Biochemist: The target is endonuclease V from Xanthomonadaceae, a member of a family of enzymes that cut deaminated nucleic acids.

Its sequence is: MAHSDPNPNPLDPWDGSVAHARAMQDLMAKRVLARDGFRSPLRAVAGFSTAMEDDGTRTRAVAVLVDAVTLDLIDAQVAHVSASTKYVPGFLSFQVMPALLRVLDMLPQAPDLVLFDGDGIANPQRFGIASHFGVVTGLPTIGIGNKLLLGTAADLQQVRGAYTPLRDYGEQIGWVLRSQKDVAPIIVSPGHRVAMASAADLVMRFTAEERMPEPVQMAQHLGARGVRV

The starting design, an 88-residue minibinder, is: MLEELRKELEKLENEFLDKLDETVDKRLLRIYLGAYMYGDPNKDKIKKRLSEEEKKQAKELIKLFKKAIKKGIEVYEEEDKEEEKKKK

The predicted pose of the binder on its target:
Amino acid sequence: MAHSDPNPNPLDPWDGSVAHARAMQDLMAKRVLARDGFRSPLRAVAGFSTAMEDDGTRTRAVAVLVDAVTLDLIDAQVAHVSASTKYVPGFLSFQVMPALLRVLDMLPQAPDLVLFDGDGIANPQRFGIASHFGVVTGLPTIGIGNKLLLGTAADLQQVRGAYTPLRDYGEQIGWVLRSQKDVAPIIVSPGHRVAMASAADLVMRFTAEERMPEPVQMAQHLGARGVRV
Amino acid sequence: MLEELRKELEKLENEFLDKLDETVDKRLLRIYLGAYMYGDPNKDKIKKRLSEEEKKQAKELIKLFKKAIKKGIEVYEEEDKEEEKKKK
């Protein structure tokens, strides 16, 4: 019963086109809930990272699952999936979603919260990779960006754990967070099922000595080891 | 009208999530629903791994998902009407 309607229909599975991805993205963004919906207490938390490889013909996802209290490693998985569509900036999450679902399938259990190397709502569409994965799976997510690319924030003290609102035209879209003293801050935003008020403190809870939270930095490190320069 | 539609969408999303969360430790159902929404060609292989109870739950969740999408379209259309009024 699938049909080849040339007009994008957001009720249909993604057809690989940018026009269809944009229509789907607009509707999925309306499903984002910036309210805490994760289990309390948290038992297991994951860090996810992704990349395009081989000039956009291959996607990689890395997932690291840690105990929410001890931060001890429970499991780490890497998935590679051939890209079926050409990379288009702004729509990376559509291309890497099969790899993300595969690495989730490889874990021994579902995480209670996922921290993403990539945006939550702190992007122009208010729908980054963390939001996309969250809406698709129903899992609570937070996005973590490497640098300030959108919006403005007040000056931030050089104190570990300091954070200040990140705003875009008056709307708070996240936090600028000094995760470590004398280190460039990170950009924290809800993805899905995490309140704005909770996001920065949750990230700090899972941050040890590195700039990124432990499961995210582990996922980044594992991904880098698997990529030959 | 727009605010009421947004509340209805939120209610449908919460109903979907509440039902999904009842399947605690059923990671496979989340993966199937993700593959379904994405149009992953592997979704049929994933479906075959679901238990009969999970298949029943998946059907109910897909109904809720479709209701939420239809409500989202209503929200989107009402937003367009308000945007058109501002251009006058």

What is the site like?

Structural biologist: It is largely helical, with hydrophobic target residues such as L27, F94, M97 and V136 among charged ones such as K30, R31 and D105. The structures are computed models, and every verdict on binding is a prediction drawn from them, not a measurement.

Biochemist: Substitutions are all in the binder, each mutant judged against the parent sequence, meaning the best so far. Is I31->L predicted to bind more strongly?

Structural biologist: No, far more weakly. Isoleucine rests against target L104 and D105, while leucine meets L101 and D105. The binder shifts, and its E13 loses a salt bridge to target R31. Moving the side chain's branch outward probably spoils the fit.

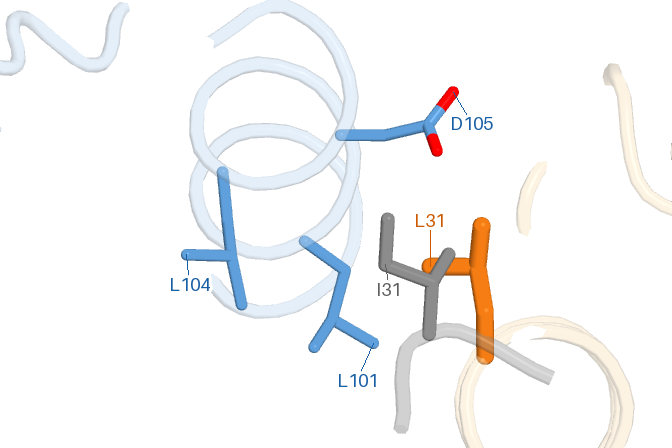
I31->L near target L101, L104 and D105, with the old side chain gray, the new one orange and target residues blue. Each close-up shows one of several predicted models, with close polar atoms joined by dashes; some don't hold up in repeat predictions, and the text doesn't count them.

Biochemist: Consider L9->K. Does it raise, lower or preserve predicted binding?

Structural biologist: It lowers it sharply. Leucine lies against target K30, which lysine hardly reaches, and binder E10 loses its salt bridge to target R35. Placing one positive charge beside another may be the trouble.

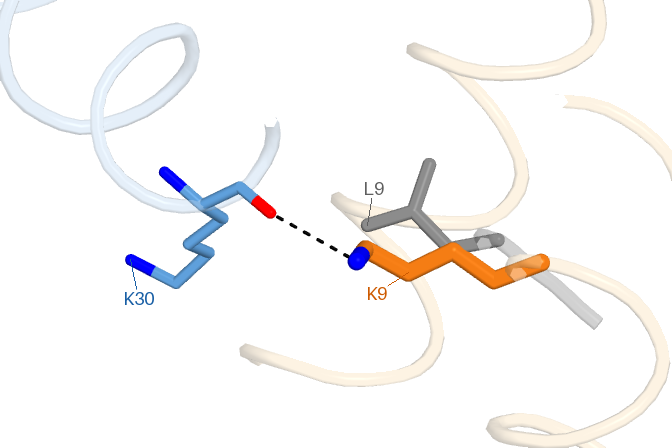
L9->K beside target K30.

Biochemist: Is binding predicted to be lost with Y38->F?

Structural biologist: No, it's preserved. Phenylalanine gives up the contacts with target W14 and the hydrogen bond to the F94 backbone, but still nestles against F94, M97 and P98. The ring seems to matter more than the hydroxyl. With no gain, tyrosine stays.

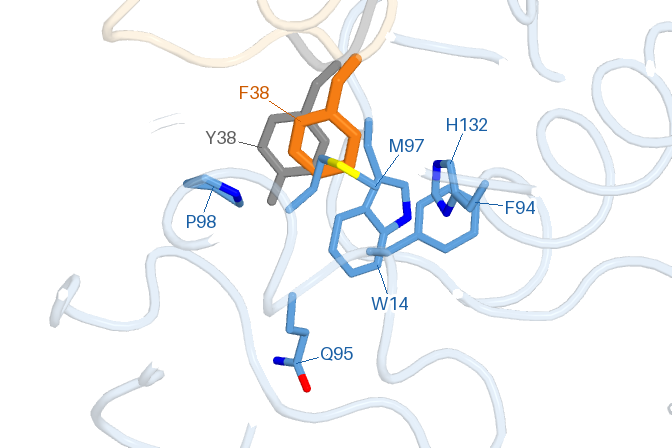
Y38->F among target W14, F94, M97 and P98.

Biochemist: Is the G39->N/K66->R mutant a stronger binder in the model?

Structural biologist: Yes, stronger. Glycine only grazes target P13, whereas asparagine settles against it. Lysine has no lasting contact, but arginine lies along target L11 and hydrogen-bonds to its backbone. Both reach the same target loop, whose backbone offers partners for polar side chains, though neither can be credited alone. The pair enters the parent sequence.

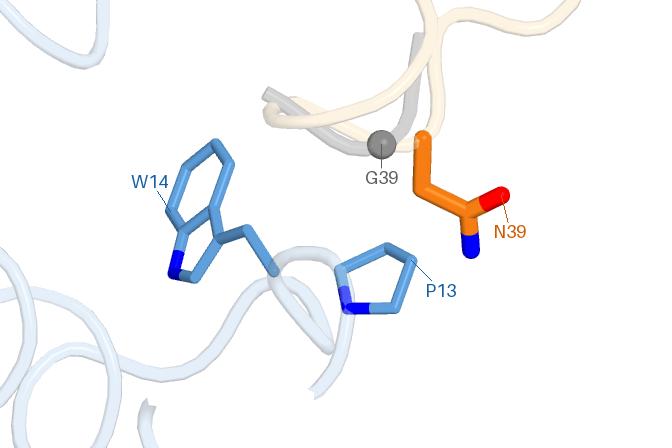
G39->N beside target P13 and W14.

Biochemist: What does G72->R do to predicted binding?

Structural biologist: It raises it. Glycine scarcely meets target L27 and K30, while arginine lies against A23 and forms a salt bridge with D26. The binder repositions: its E13 pairs with target K30 and its F16 meets L27, as its L9 and E10 lose contacts. The gain may owe as much to this new seating as to the arginine's own contacts. R72 is carried forward.

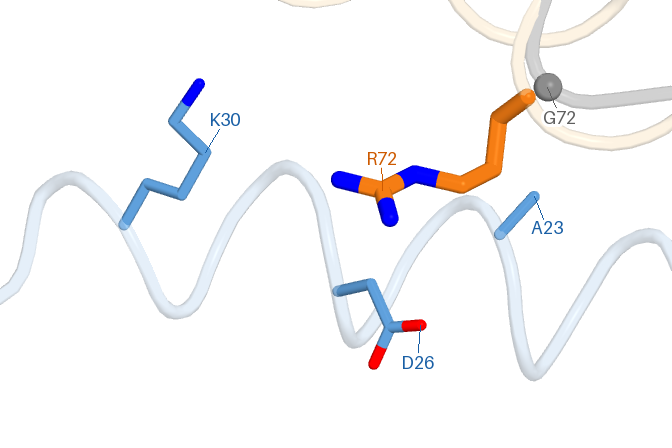
G72->R near target A23, D26 and K30, with the old binder laid onto the new pose.

Biochemist: Do the predictions show a loss with N39->L?

Structural biologist: Yes, a steep one. In the parent sequence, asparagine now touches target P13 and W14 and hydrogen-bonds to the W14 backbone. With leucine, the model finds no reliable placement for the binder, so the cause is uncertain. Since glycine is tolerated here, unwelcome hydrophobic bulk may matter alongside the missing bond.

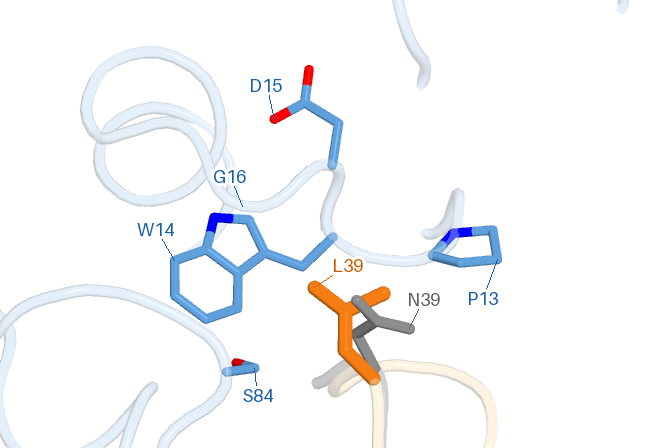
N39->L near target P13 and W14.

Biochemist: Is L20->I/R49->E expected to bind better than the parent sequence?

Structural biologist: No, far worse. Leucine's faint contact with target M28 and V135 disappears with isoleucine. Glutamate loses arginine's salt bridge to target D105, and binder R27 pairs with D105 instead, abandoning its hydrogen bonds to the target's L104 and L107 backbone. Charge reversal is a plausible cause, but the two substitutions aren't separated.

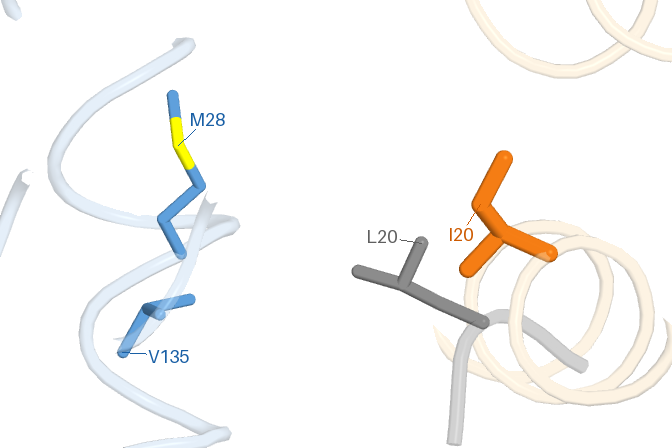
L20->I near target M28 and V135.

Biochemist: Consider E10->Y/R30->T. Does predicted binding rise, fall or hold?

Structural biologist: It falls. Either residue at binder position 10 just brushes target K30. Binder R30, however, hydrogen-bonds to the backbone of target V135 and V136 and leans on T137, while threonine makes only glancing contact. The binder's R72 also loses its salt bridge. Threonine's short reach may be responsible, though the tyrosine could contribute.

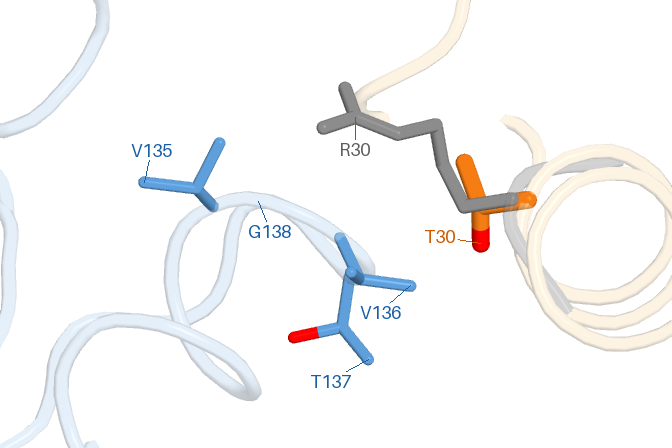
R30->T beside target V135, V136 and T137.

Biochemist: Does V24->Y cost any predicted binding?

Structural biologist: No, it's preserved. Valine touches target G138, and the longer tyrosine reaches R193 instead. This binder loop apparently has room for a ring, but one contact simply replaces another. Valine stays.

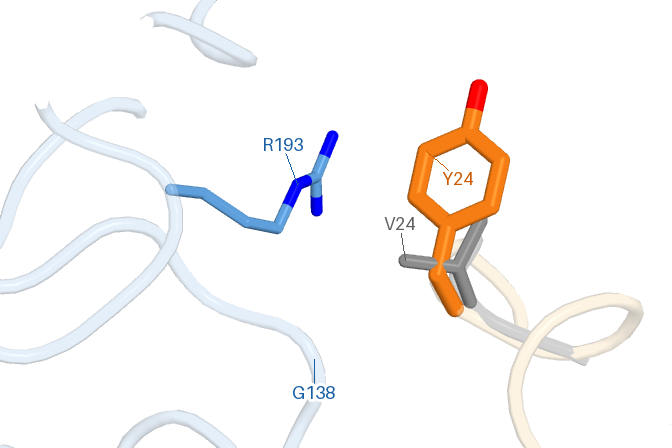
V24->Y near target G138 and R193.

Biochemist: Does F65->Y make a stronger binder in the model?

Structural biologist: No, an equivalent one. Both rings cover target M24 and L27, a hydrophobic surface that suits an aromatic side chain, and the hydroxyl finds no new partner. The parent sequence keeps phenylalanine.

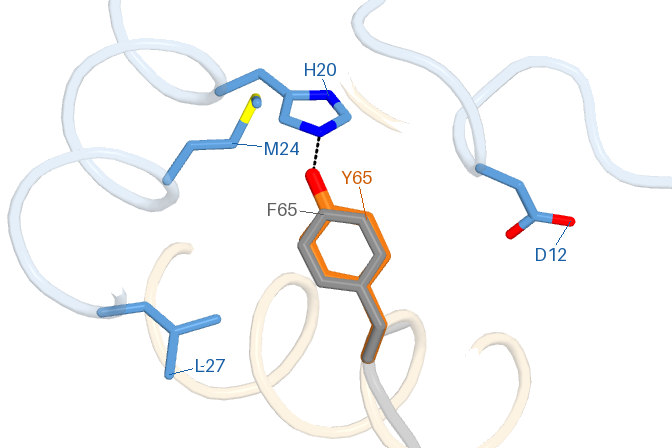
F65->Y against target M24 and L27.

Biochemist: Take I31->V. Is binding expected to go up, go down or stay put?

Structural biologist: It stays put, so isoleucine remains. Valine keeps the contacts with target L104 and D105. Like isoleucine, and unlike leucine, it branches at the beta carbon, which suggests that shape counts for more than size here, although leucine was judged in an earlier parent sequence.

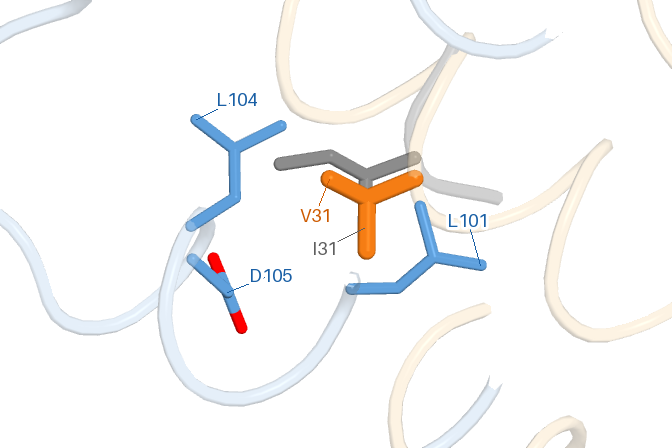
I31->V near target L101, L104 and D105.

Biochemist: Is predicted binding lost with I73->M?

Structural biologist: No, it holds. Isoleucine touches target A19 and H20, and methionine only A19. The H20 contact looks dispensable, but methionine brings no advantage and isn't kept.

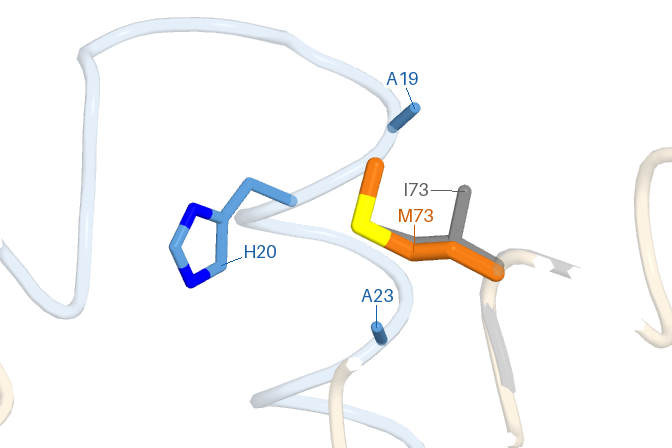
I73->M near target A19 and H20.

Biochemist: Is E13->N/R72->M predicted to bind more tightly?

Structural biologist: No, much more weakly. Asparagine trades glutamate's salt bridge with target K30 for a hydrogen bond to R31. Methionine leaves target A23 and D26 for L27, K30 and R31. The binder shifts, its F16 and L17 come off target L27, and several contacts of the starting design return. The two charges may together hold the newer seating, but their shares are unknown.

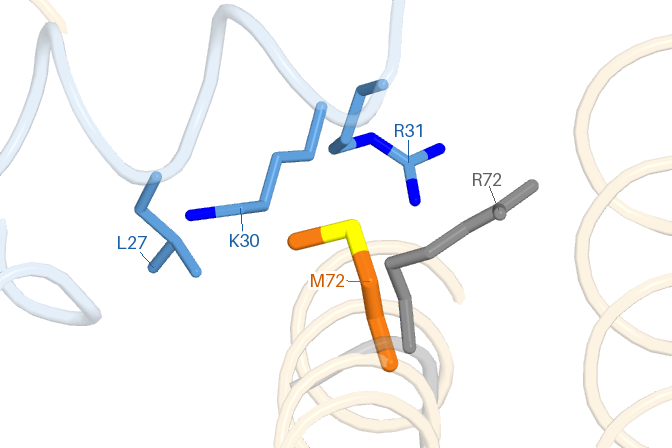
R72->M near target L27, K30 and R31, with the old binder laid onto the new pose.

Biochemist: Consider R27->Q/R72->K. Does it raise, lower or preserve binding in the model?

Structural biologist: It preserves it, and the parent sequence stands. Glutamine touches target L104 and A110 without arginine's hydrogen bonds to the L104 and L107 backbone. Lysine lies against target A23, D26 and L27 without a salt bridge. Neither arginine's bonds seem essential, then, and a long, positive side chain may suffice at binder position 72.

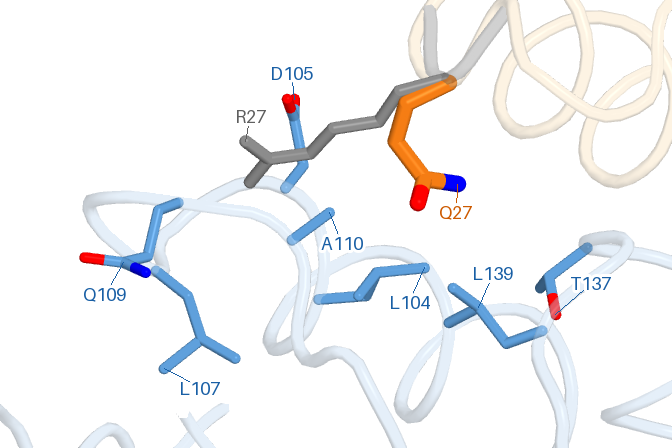
R27->Q near target L104, L107, Q109 and A110.

Biochemist: Is a loss of binding predicted for D18->Q/I69->N?

Structural biologist: Yes, a large one. Glutamine forfeits aspartate's salt bridge to target R31. Isoleucine covers target H20, A23 and M24, whereas asparagine lies by L11 and L27 and hydrogen-bonds to R31. Binder R72 also parts from target D26. Losing a charge pair, making a hydrophobic contact polar, or both could explain it.

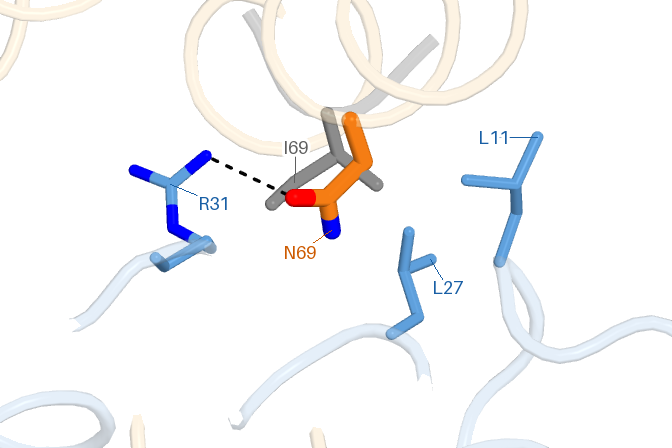
I69->N near target L11, L27 and R31, with the old binder laid onto the new pose.

Biochemist: Which design is best overall?

Structural biologist: The one carrying G39->N/K66->R/G72->R. It is predicted to bind far better than the starting design, with a confidently modelled interface.

Its sequence is: MLEELRKELEKLENEFLDKLDETVDKRLLRIYLGAYMYNDPNKDKIKKRLSEEEKKQAKELIKLFRKAIKKRIEVYEEEDKEEEKKKK

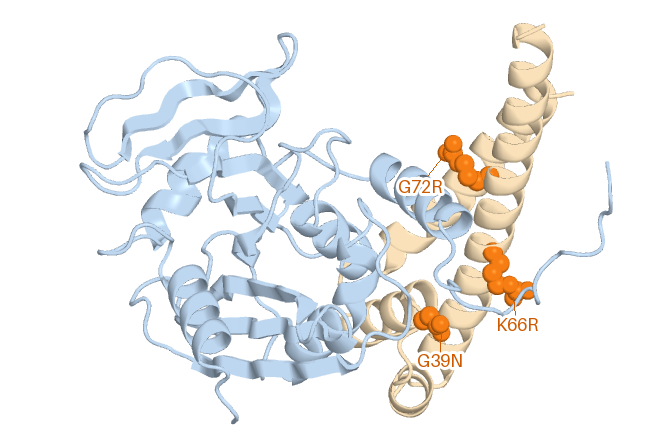
The final complex, with the target pale blue, the binder pale orange and side chains that differ from the start as orange spheres.

Biochemist: So what does this target want from a binder?

Structural biologist: The predictions favor hydrophobic contacts bordered by matched charges and hydrogen bonds to the target's backbone. On the binder, that means a beta-branched residue at 31 against target L104, an aromatic ring at 38 against F94 and M97, and another at 65 over M24 and L27, with isoleucine nearby at 69.

They also favor asparagine at 39 with arginine at 66 along the target's L11 to W14 loop, and a long, positive side chain at 72 near target D26. Binder E13, D18 and R49 pair with target K30, R31 and D105 respectively, and binder R30 reaches the target backbone at V135 and V136. Those four and I69 look worth keeping, though the evidence comes from double mutants.

Binder positions 24, 27 and 73 allow some variation. The predictions argue against leucine at 31 or 39, against lysine at 9 in the starting pose, and, less certainly, against removing or reversing the charges that complement the target's own.